Substitutions in a minibinder against FlgC

The starting design is a 67-residue helical minibinder that lays its first and third helices against the helices of its target, the flagellar basal-body rod protein FlgC from Alphaproteobacteria.

Target sequence: MSGPIPDVTTIIGSGLLAERERMGLIASNIANADSVTVPGAQPYRAREPVFAAEPALNGSAADRVVVAGVVESAAPPKMTYDPGNPRADARGYVQGSNVDPAQQMTDLISATQNYAADIAVLDQSNKLDQAMLRSFIA

Starting design: MSSSESFEKYYELQKELQKVAKNPSKEKMKAFKERVKQYKEYYASEGDEELEDLAELIEEALSAFLN

Structure prediction before any mutation:
């Protein structure tokens, strides 16, 4: 049975998983940024994770970050007038995605910074544990 | 776990990512992707699974941009 308070490894591990999922969504959005909607289908819309703090099961104040869901951006898809295009609708418009590549690049920078910060905390926590163990054994 | 050298290489990689993002071009992203691949190989050789994973994720995102 786990203790009443989750350790730093558990808390950081959940944050790393959340940022890993975020970076996966960023890559997926970029890969679909130039997609063209087949008539009658839904356009690709940018996907974003919803993060939530999940209370520790033992009633502790310590929280962990989880991905509570994935939502789609409400921004309108790009519409380009191109009536000769086989993918154009009855009005002559070609529907693209609503992905903004510049925003995705900004999000990538943020995600990589958060991921590395969590790794650094985990590394410092491990060094502290090792120092305490050596002190205890001596 | 990450060494001080592994973090130094990561901070260089982060600076380069920010420079590429400021003034992006396919040439810069392609060159940066090759450097990320080299860092990924370095982290793999050092057993730094966390920074290797981070480098892999950056590489995948850059590949999507270069499509």

Binder helix 1 runs along the target from M105 to D123, with binder Q14 hydrogen-bonded to target T112. Helix 3 covers target M23, I30, L108, Y115 and I119, and its D53 forms a salt bridge with target R20. All structures and effects on binding here are predicted by a model, not measured. Each round makes substitutions in the binder and is compared with the template, the highest-ranking design up to then.

1. Q: What follows from L to V at position 54, E to M at 60 and A to M at 61? A: The design ranks lower. The shorter V54 keeps target M23 and Y115 but no longer reaches T112. M61 adds target I30, while position 60 stays clear of the interface. Thinner packing at 54 may be the cost, though no substitution is isolated.

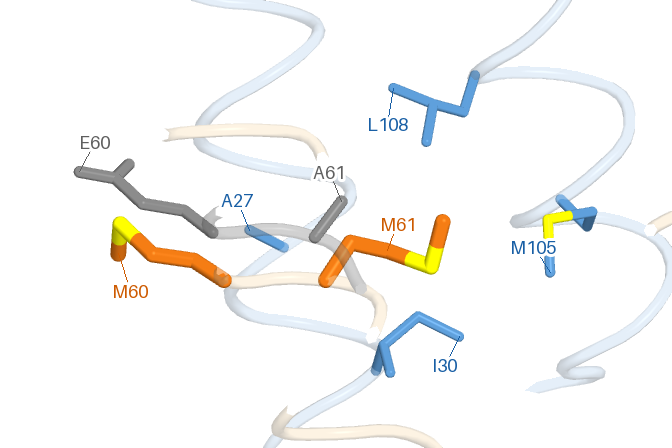
A to M at 61 and E to M at 60 near target I30 and L108, with old side chains gray, new ones orange and target residues blue. In every panel, a dashed line is a polar contact in that particular model; the discussion ignores those that don't recur across predictions.

2. Q: How does Q to I at position 14, in helix 1, fare? A: It brings a large predicted loss. Glutamine hydrogen-bonds to target T112 and rests against Q113, whereas isoleucine only leans on T112. This polar patch seems to need a polar partner.

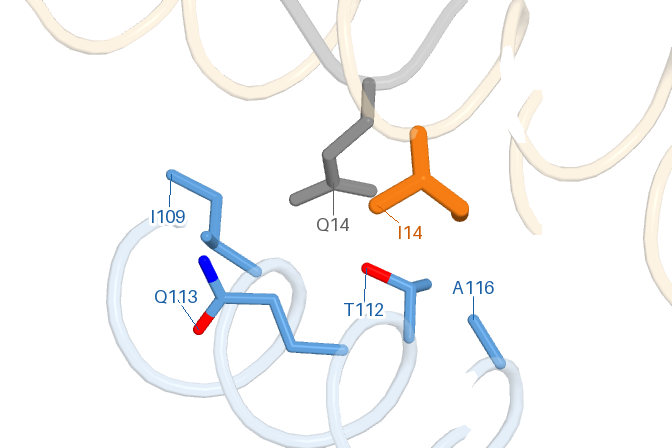
Q to I at 14 beside target T112 and Q113.

3. Q: What if Q to I at position 14 comes with F to M at 7 and E to A at 8? A: The design ranks lower, though less steeply than in round 2. The hydrogen bond to target T112 is again missing, M7 only grazes target I119 and D123, and position 8 makes no lasting contact. The added substitutions apparently soften the loss.

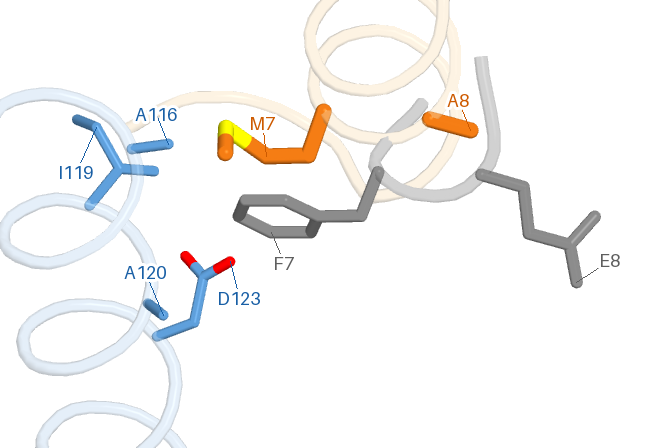
F to M at 7 and E to A at 8, with target I119, A120 and D123.

4. Q: How do D to E at position 53, I to K at 58 and E to L at 60 compare? A: Binding is far less likely, by the model, which cannot place the binder reliably. I58 lay against target T112, and burying a lysine charge there is one plausible cause.

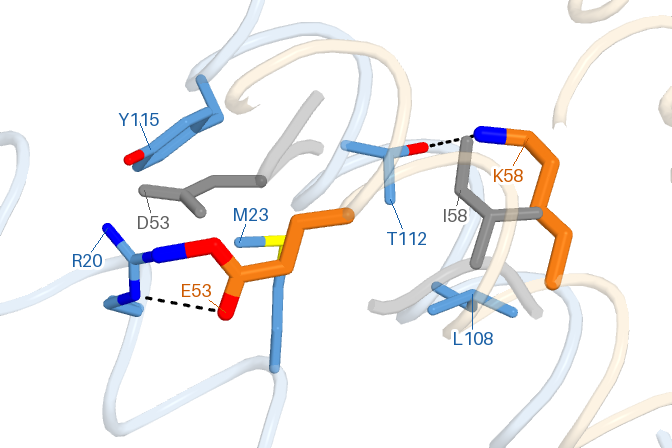
D to E at 53 and I to K at 58 near target R20 and T112.

5. Q: What about Q to I at position 14 with E to D at 60? A: The pair ranks far lower, and the binder's placement becomes uncertain. E60 had no regular target partner, so suspicion falls on losing Q14's hydrogen bond, as in round 2.

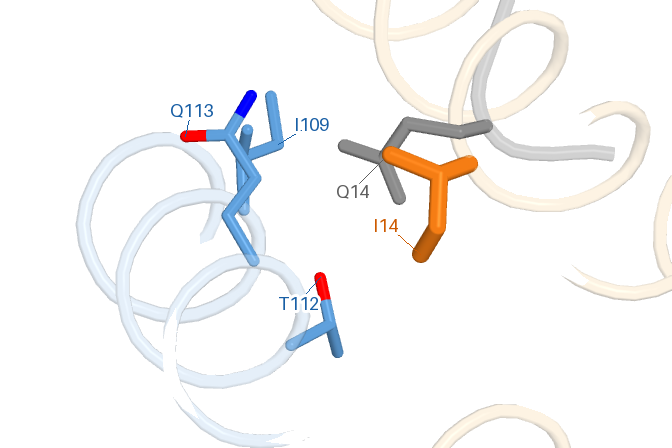
Q to I at 14 facing target I109, T112 and Q113.

6. Q: What do E to P at position 50 and L to I at 51 do? A: They are predicted to weaken binding greatly. I51 still meets target I119, but P50 leaves it and merely brushes Y115, while binder L54 loses target T112. Proline, lacking a backbone amide hydrogen, may disturb this end of helix 3.

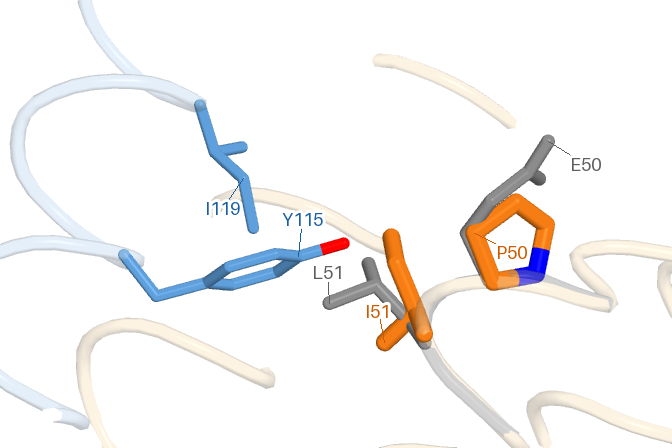
E to P at 50 and L to I at 51 near target Y115 and I119, with the old binder laid onto the new pose.

7. Q: How do M to L at position 29 and D to I at 53 fare? A: The design ranks higher and becomes the template. Position 29, in helix 2, only skims target M105 either way. I53 trades the salt bridge with target R20 for packing, plausibly against arginine's hydrocarbon stem. That is the more visible change, but the credit cannot be separated.

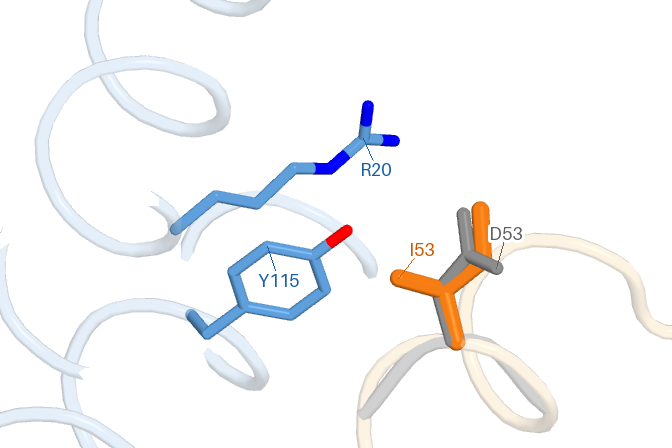
D to I at 53 beside target R20 and Y115.

8. Q: What comes of Q to S at position 14, L to P at 17 and L to F at 54? A: The predicted loss is large, with no dependable pose. Serine may be too short to reach target T112, proline may kink helix 1 over target I109, and phenylalanine may crowd target M23 and Y115.

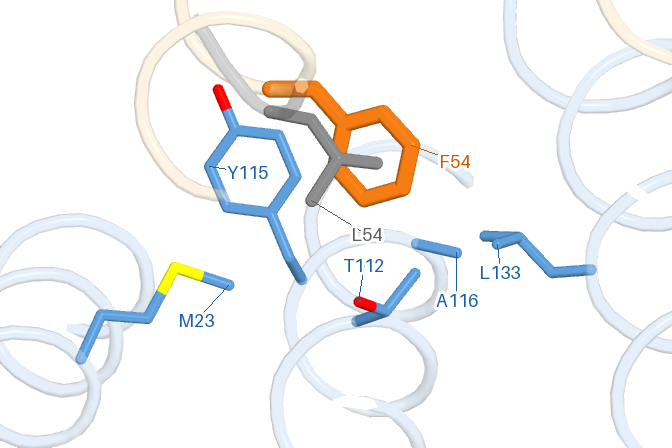
L to F at 54 among target M23, T112, Y115 and A116.

9. Q: And Y to L at position 10, L to K at 29 and I to K at 53? A: Binding is less likely, by the model. L10 keeps target A116 but cannot hydrogen-bond to the T112 backbone. K29 drops away from the target, and K53 hardly reaches target R20, whose charge may repel it. Binder A64 and F65 also lose target I30, so the cause is unclear.

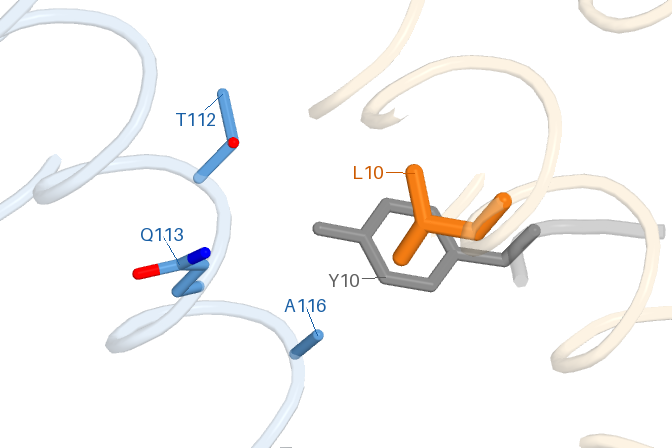
Y to L at 10 near target T112 and A116.

10. Q: What is the effect of S to Y at position 3 and I to W at 58? A: The design ranks far lower, and no trustworthy complex emerges. S3 hydrogen-bonded to target D123 and I58 fitted against target T112. Either large ring could be too bulky for its site.

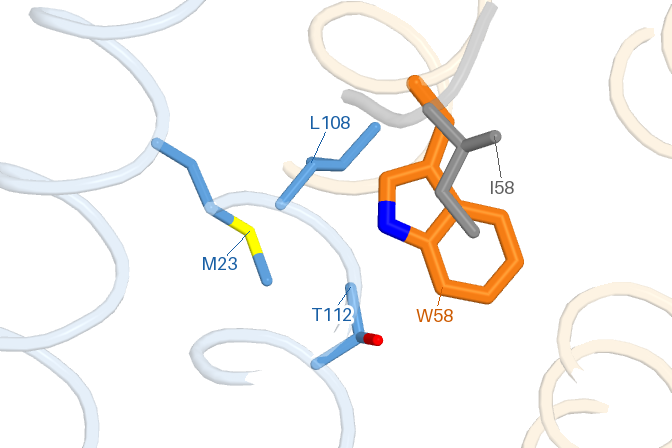
I to W at 58 with target M23, L108 and T112.

11. Q: How does the binder take L to W at position 51 and A to R at 61? A: Binding is predicted to weaken sharply, and the docking is unreliable. Leucine and alanine met the nonpolar target residues I119 and L108, respectively. Added bulk at either site, or a buried charge at 61, could be responsible.

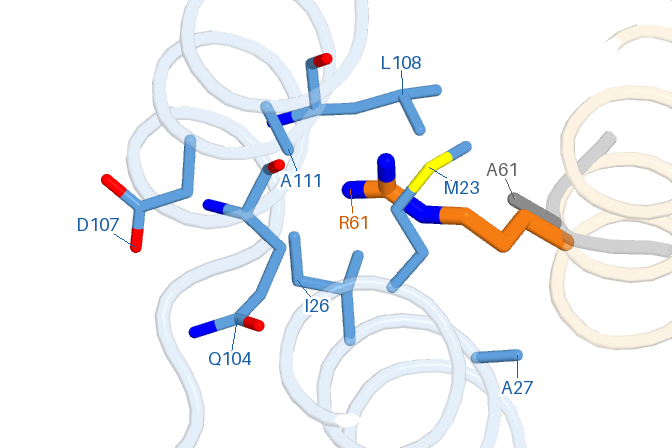
A to R at 61 near target A27 and L108, with the variant laid onto the earlier design's pose.

12. Q: What does F to M at position 7 do alone? A: It gives a predicted gain and enters the template. Phenylalanine lay against target I119, A120 and D123, while methionine lightly touches A116, I119 and A120. Lighter contact does not explain a gain, though a flexible chain may settle more easily here. The result fits the milder loss in round 3.

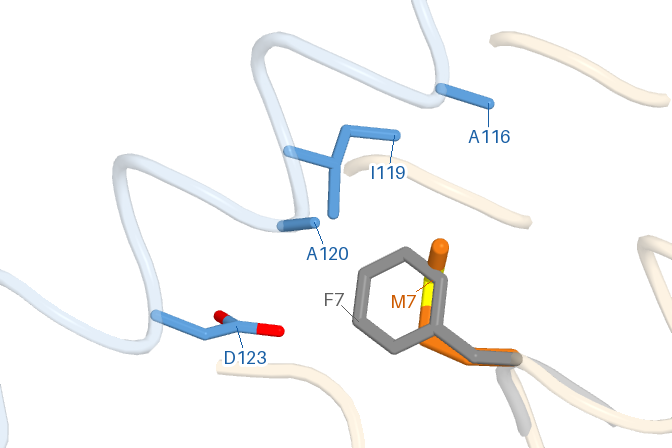
F to M at 7 over target A116, I119, A120 and D123.

13. Q: What about F to L at position 65, late in helix 3? A: The design ranks lower. Leucine keeps target I30 and M105 but loses P101, suggesting that the broader ring is needed to span this hydrophobic patch.

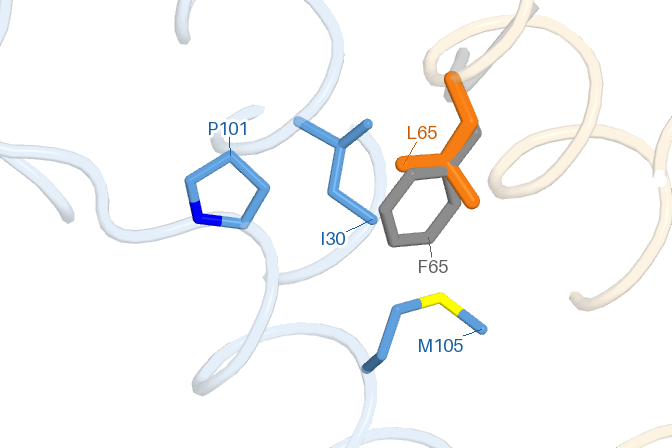
F to L at 65 against target I30, P101 and M105.

14. Q: How does I to E at position 53 compare? A: It is a predicted loss. E53 keeps contact with target R20 and adds a salt bridge, but binder E50 loses its own bridge to R20 and its hydrogen bond to target Y115. The acids appear to compete, so an uncharged 53 may leave E50 better placed.

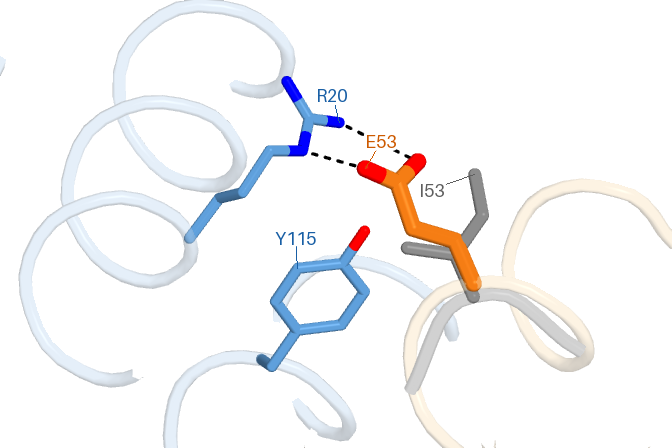
I to E at 53 next to target R20 and Y115.

15. Q: What follows from D to R at position 48, L to K at 57 and N to Q at 67? A: They are predicted to strengthen binding, and all three join the template. In the binder's loops, R48 gains a salt bridge to target D123 and Q67 reaches target A31. K57 keeps target M23 but leaves R20. The new contacts may outweigh lost hydrogen bonds from binder S2 and Y10, although no substitution is isolated.

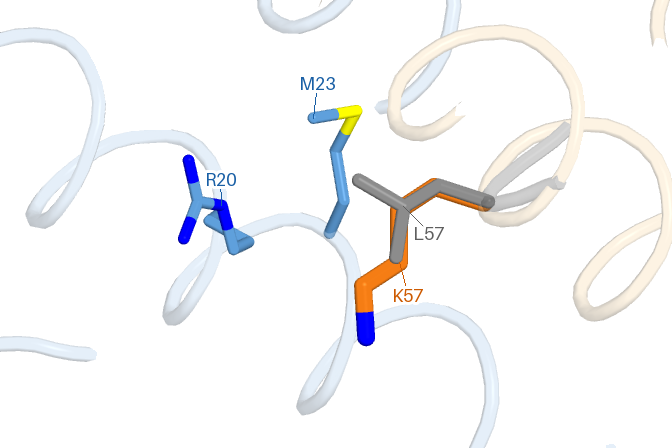
L to K at 57 near target R20 and M23.

16. Q: What does L to M at position 51 do? A: The design ranks lower. Both side chains meet target I119, and binder Y10 even regains its bond to the target T112 backbone. The contacts leave this loss unexplained.

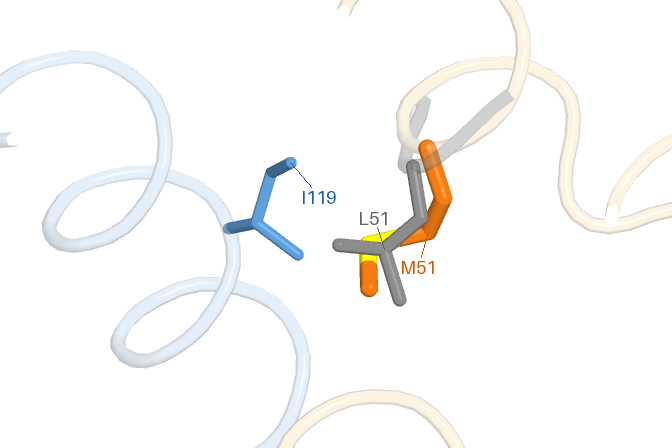
L to M at 51 against target I119.

17. Q: And L to Y at position 17? A: Binding becomes less likely, by the model. Tyrosine keeps target I109, adds M105 and L108, and hydrogen-bonds to the M105 backbone. However, binder A21 loses target M105 and binder A61 loses target L108, so the ring may displace its neighbours.

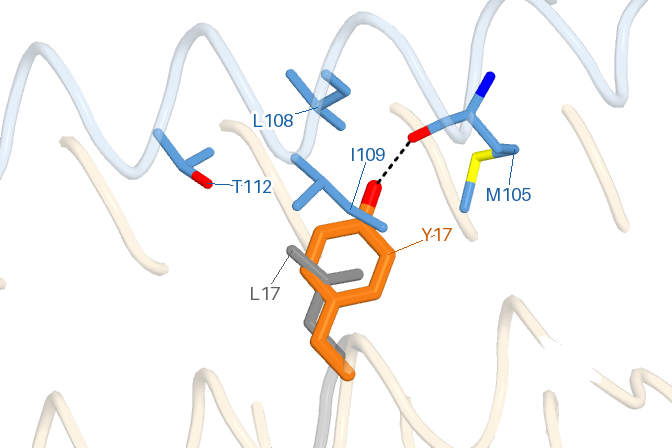
L to Y at 17 among target M105, L108 and I109.

18. Q: How do E to T at position 50 and I to L at 53 fare? A: The predicted loss is large. L53 still rests on target R20, but T50 retains only target I119, giving up L16, the R20 salt bridge and the Y115 hydrogen bond. Position 50 is the likelier cause.

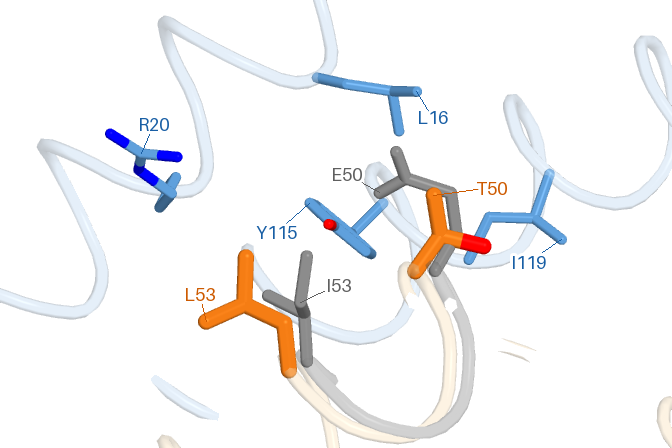
E to T at 50 and I to L at 53 near target L16, R20, Y115 and I119.

19. Q: What results from R to K at position 48, E to Y at 50 and K to R at 57? A: The design ranks far lower. K48 loses the bridge to target D123. Y50 touches target L16, I119 and L122 and makes a backbone hydrogen bond with Y115, but cannot pair with R20, which now has the like-charged binder R57 nearby. Poorer charge pairing probably outweighs the added packing.

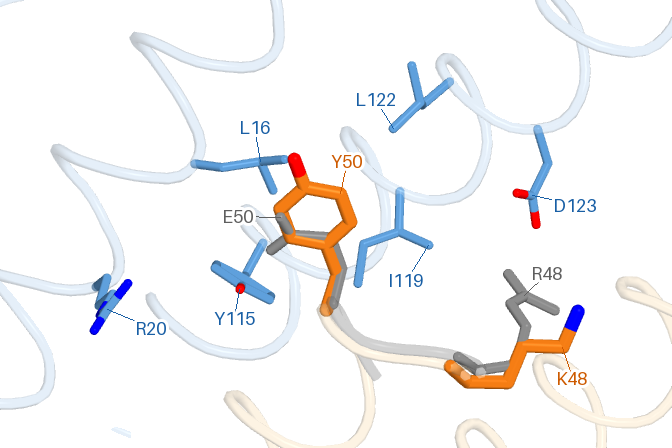
E to Y at 50 and R to K at 48 with target R20, Y115, L122 and D123.

The best design is the template from round 15, carrying the substitutions of rounds 7, 12 and 15. It ranks far higher than the start, with a confidently predicted interface.

Final design: MSSSESMEKYYELQKELQKVAKNPSKEKLKAFKERVKQYKEYYASEGREELEILAEKIEEALSAFLQ

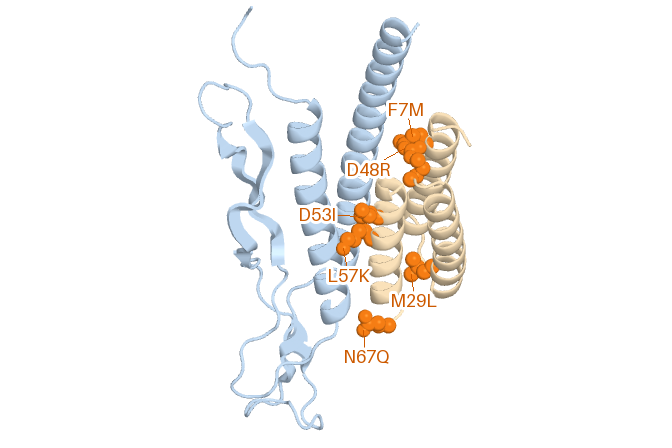
The whole final complex, with the target pale blue, the binder pale orange and side chains that differ from the start as orange spheres.

Against FlgC, the predictions favor a closely fitted nonpolar face with a few polar anchors. Binder Q14 supplies the hydrogen bond to target T112, and binder E50 engages target R20 and Y115, preferably with isoleucine nearby at 53. Binder R48, opposite target D123, belongs to a favorable combination. For packing, the model prefers methionine at 7, leucine at 17 and 51, and phenylalanine at 65, while every attempt to replace binder L54, I58 or A61 ranks lower, always alongside other substitutions. The predictions argue against a nonpolar residue at 14, a competing acid at 53 and, less directly, helix prolines or bulky or charged side chains at tightly packed sites.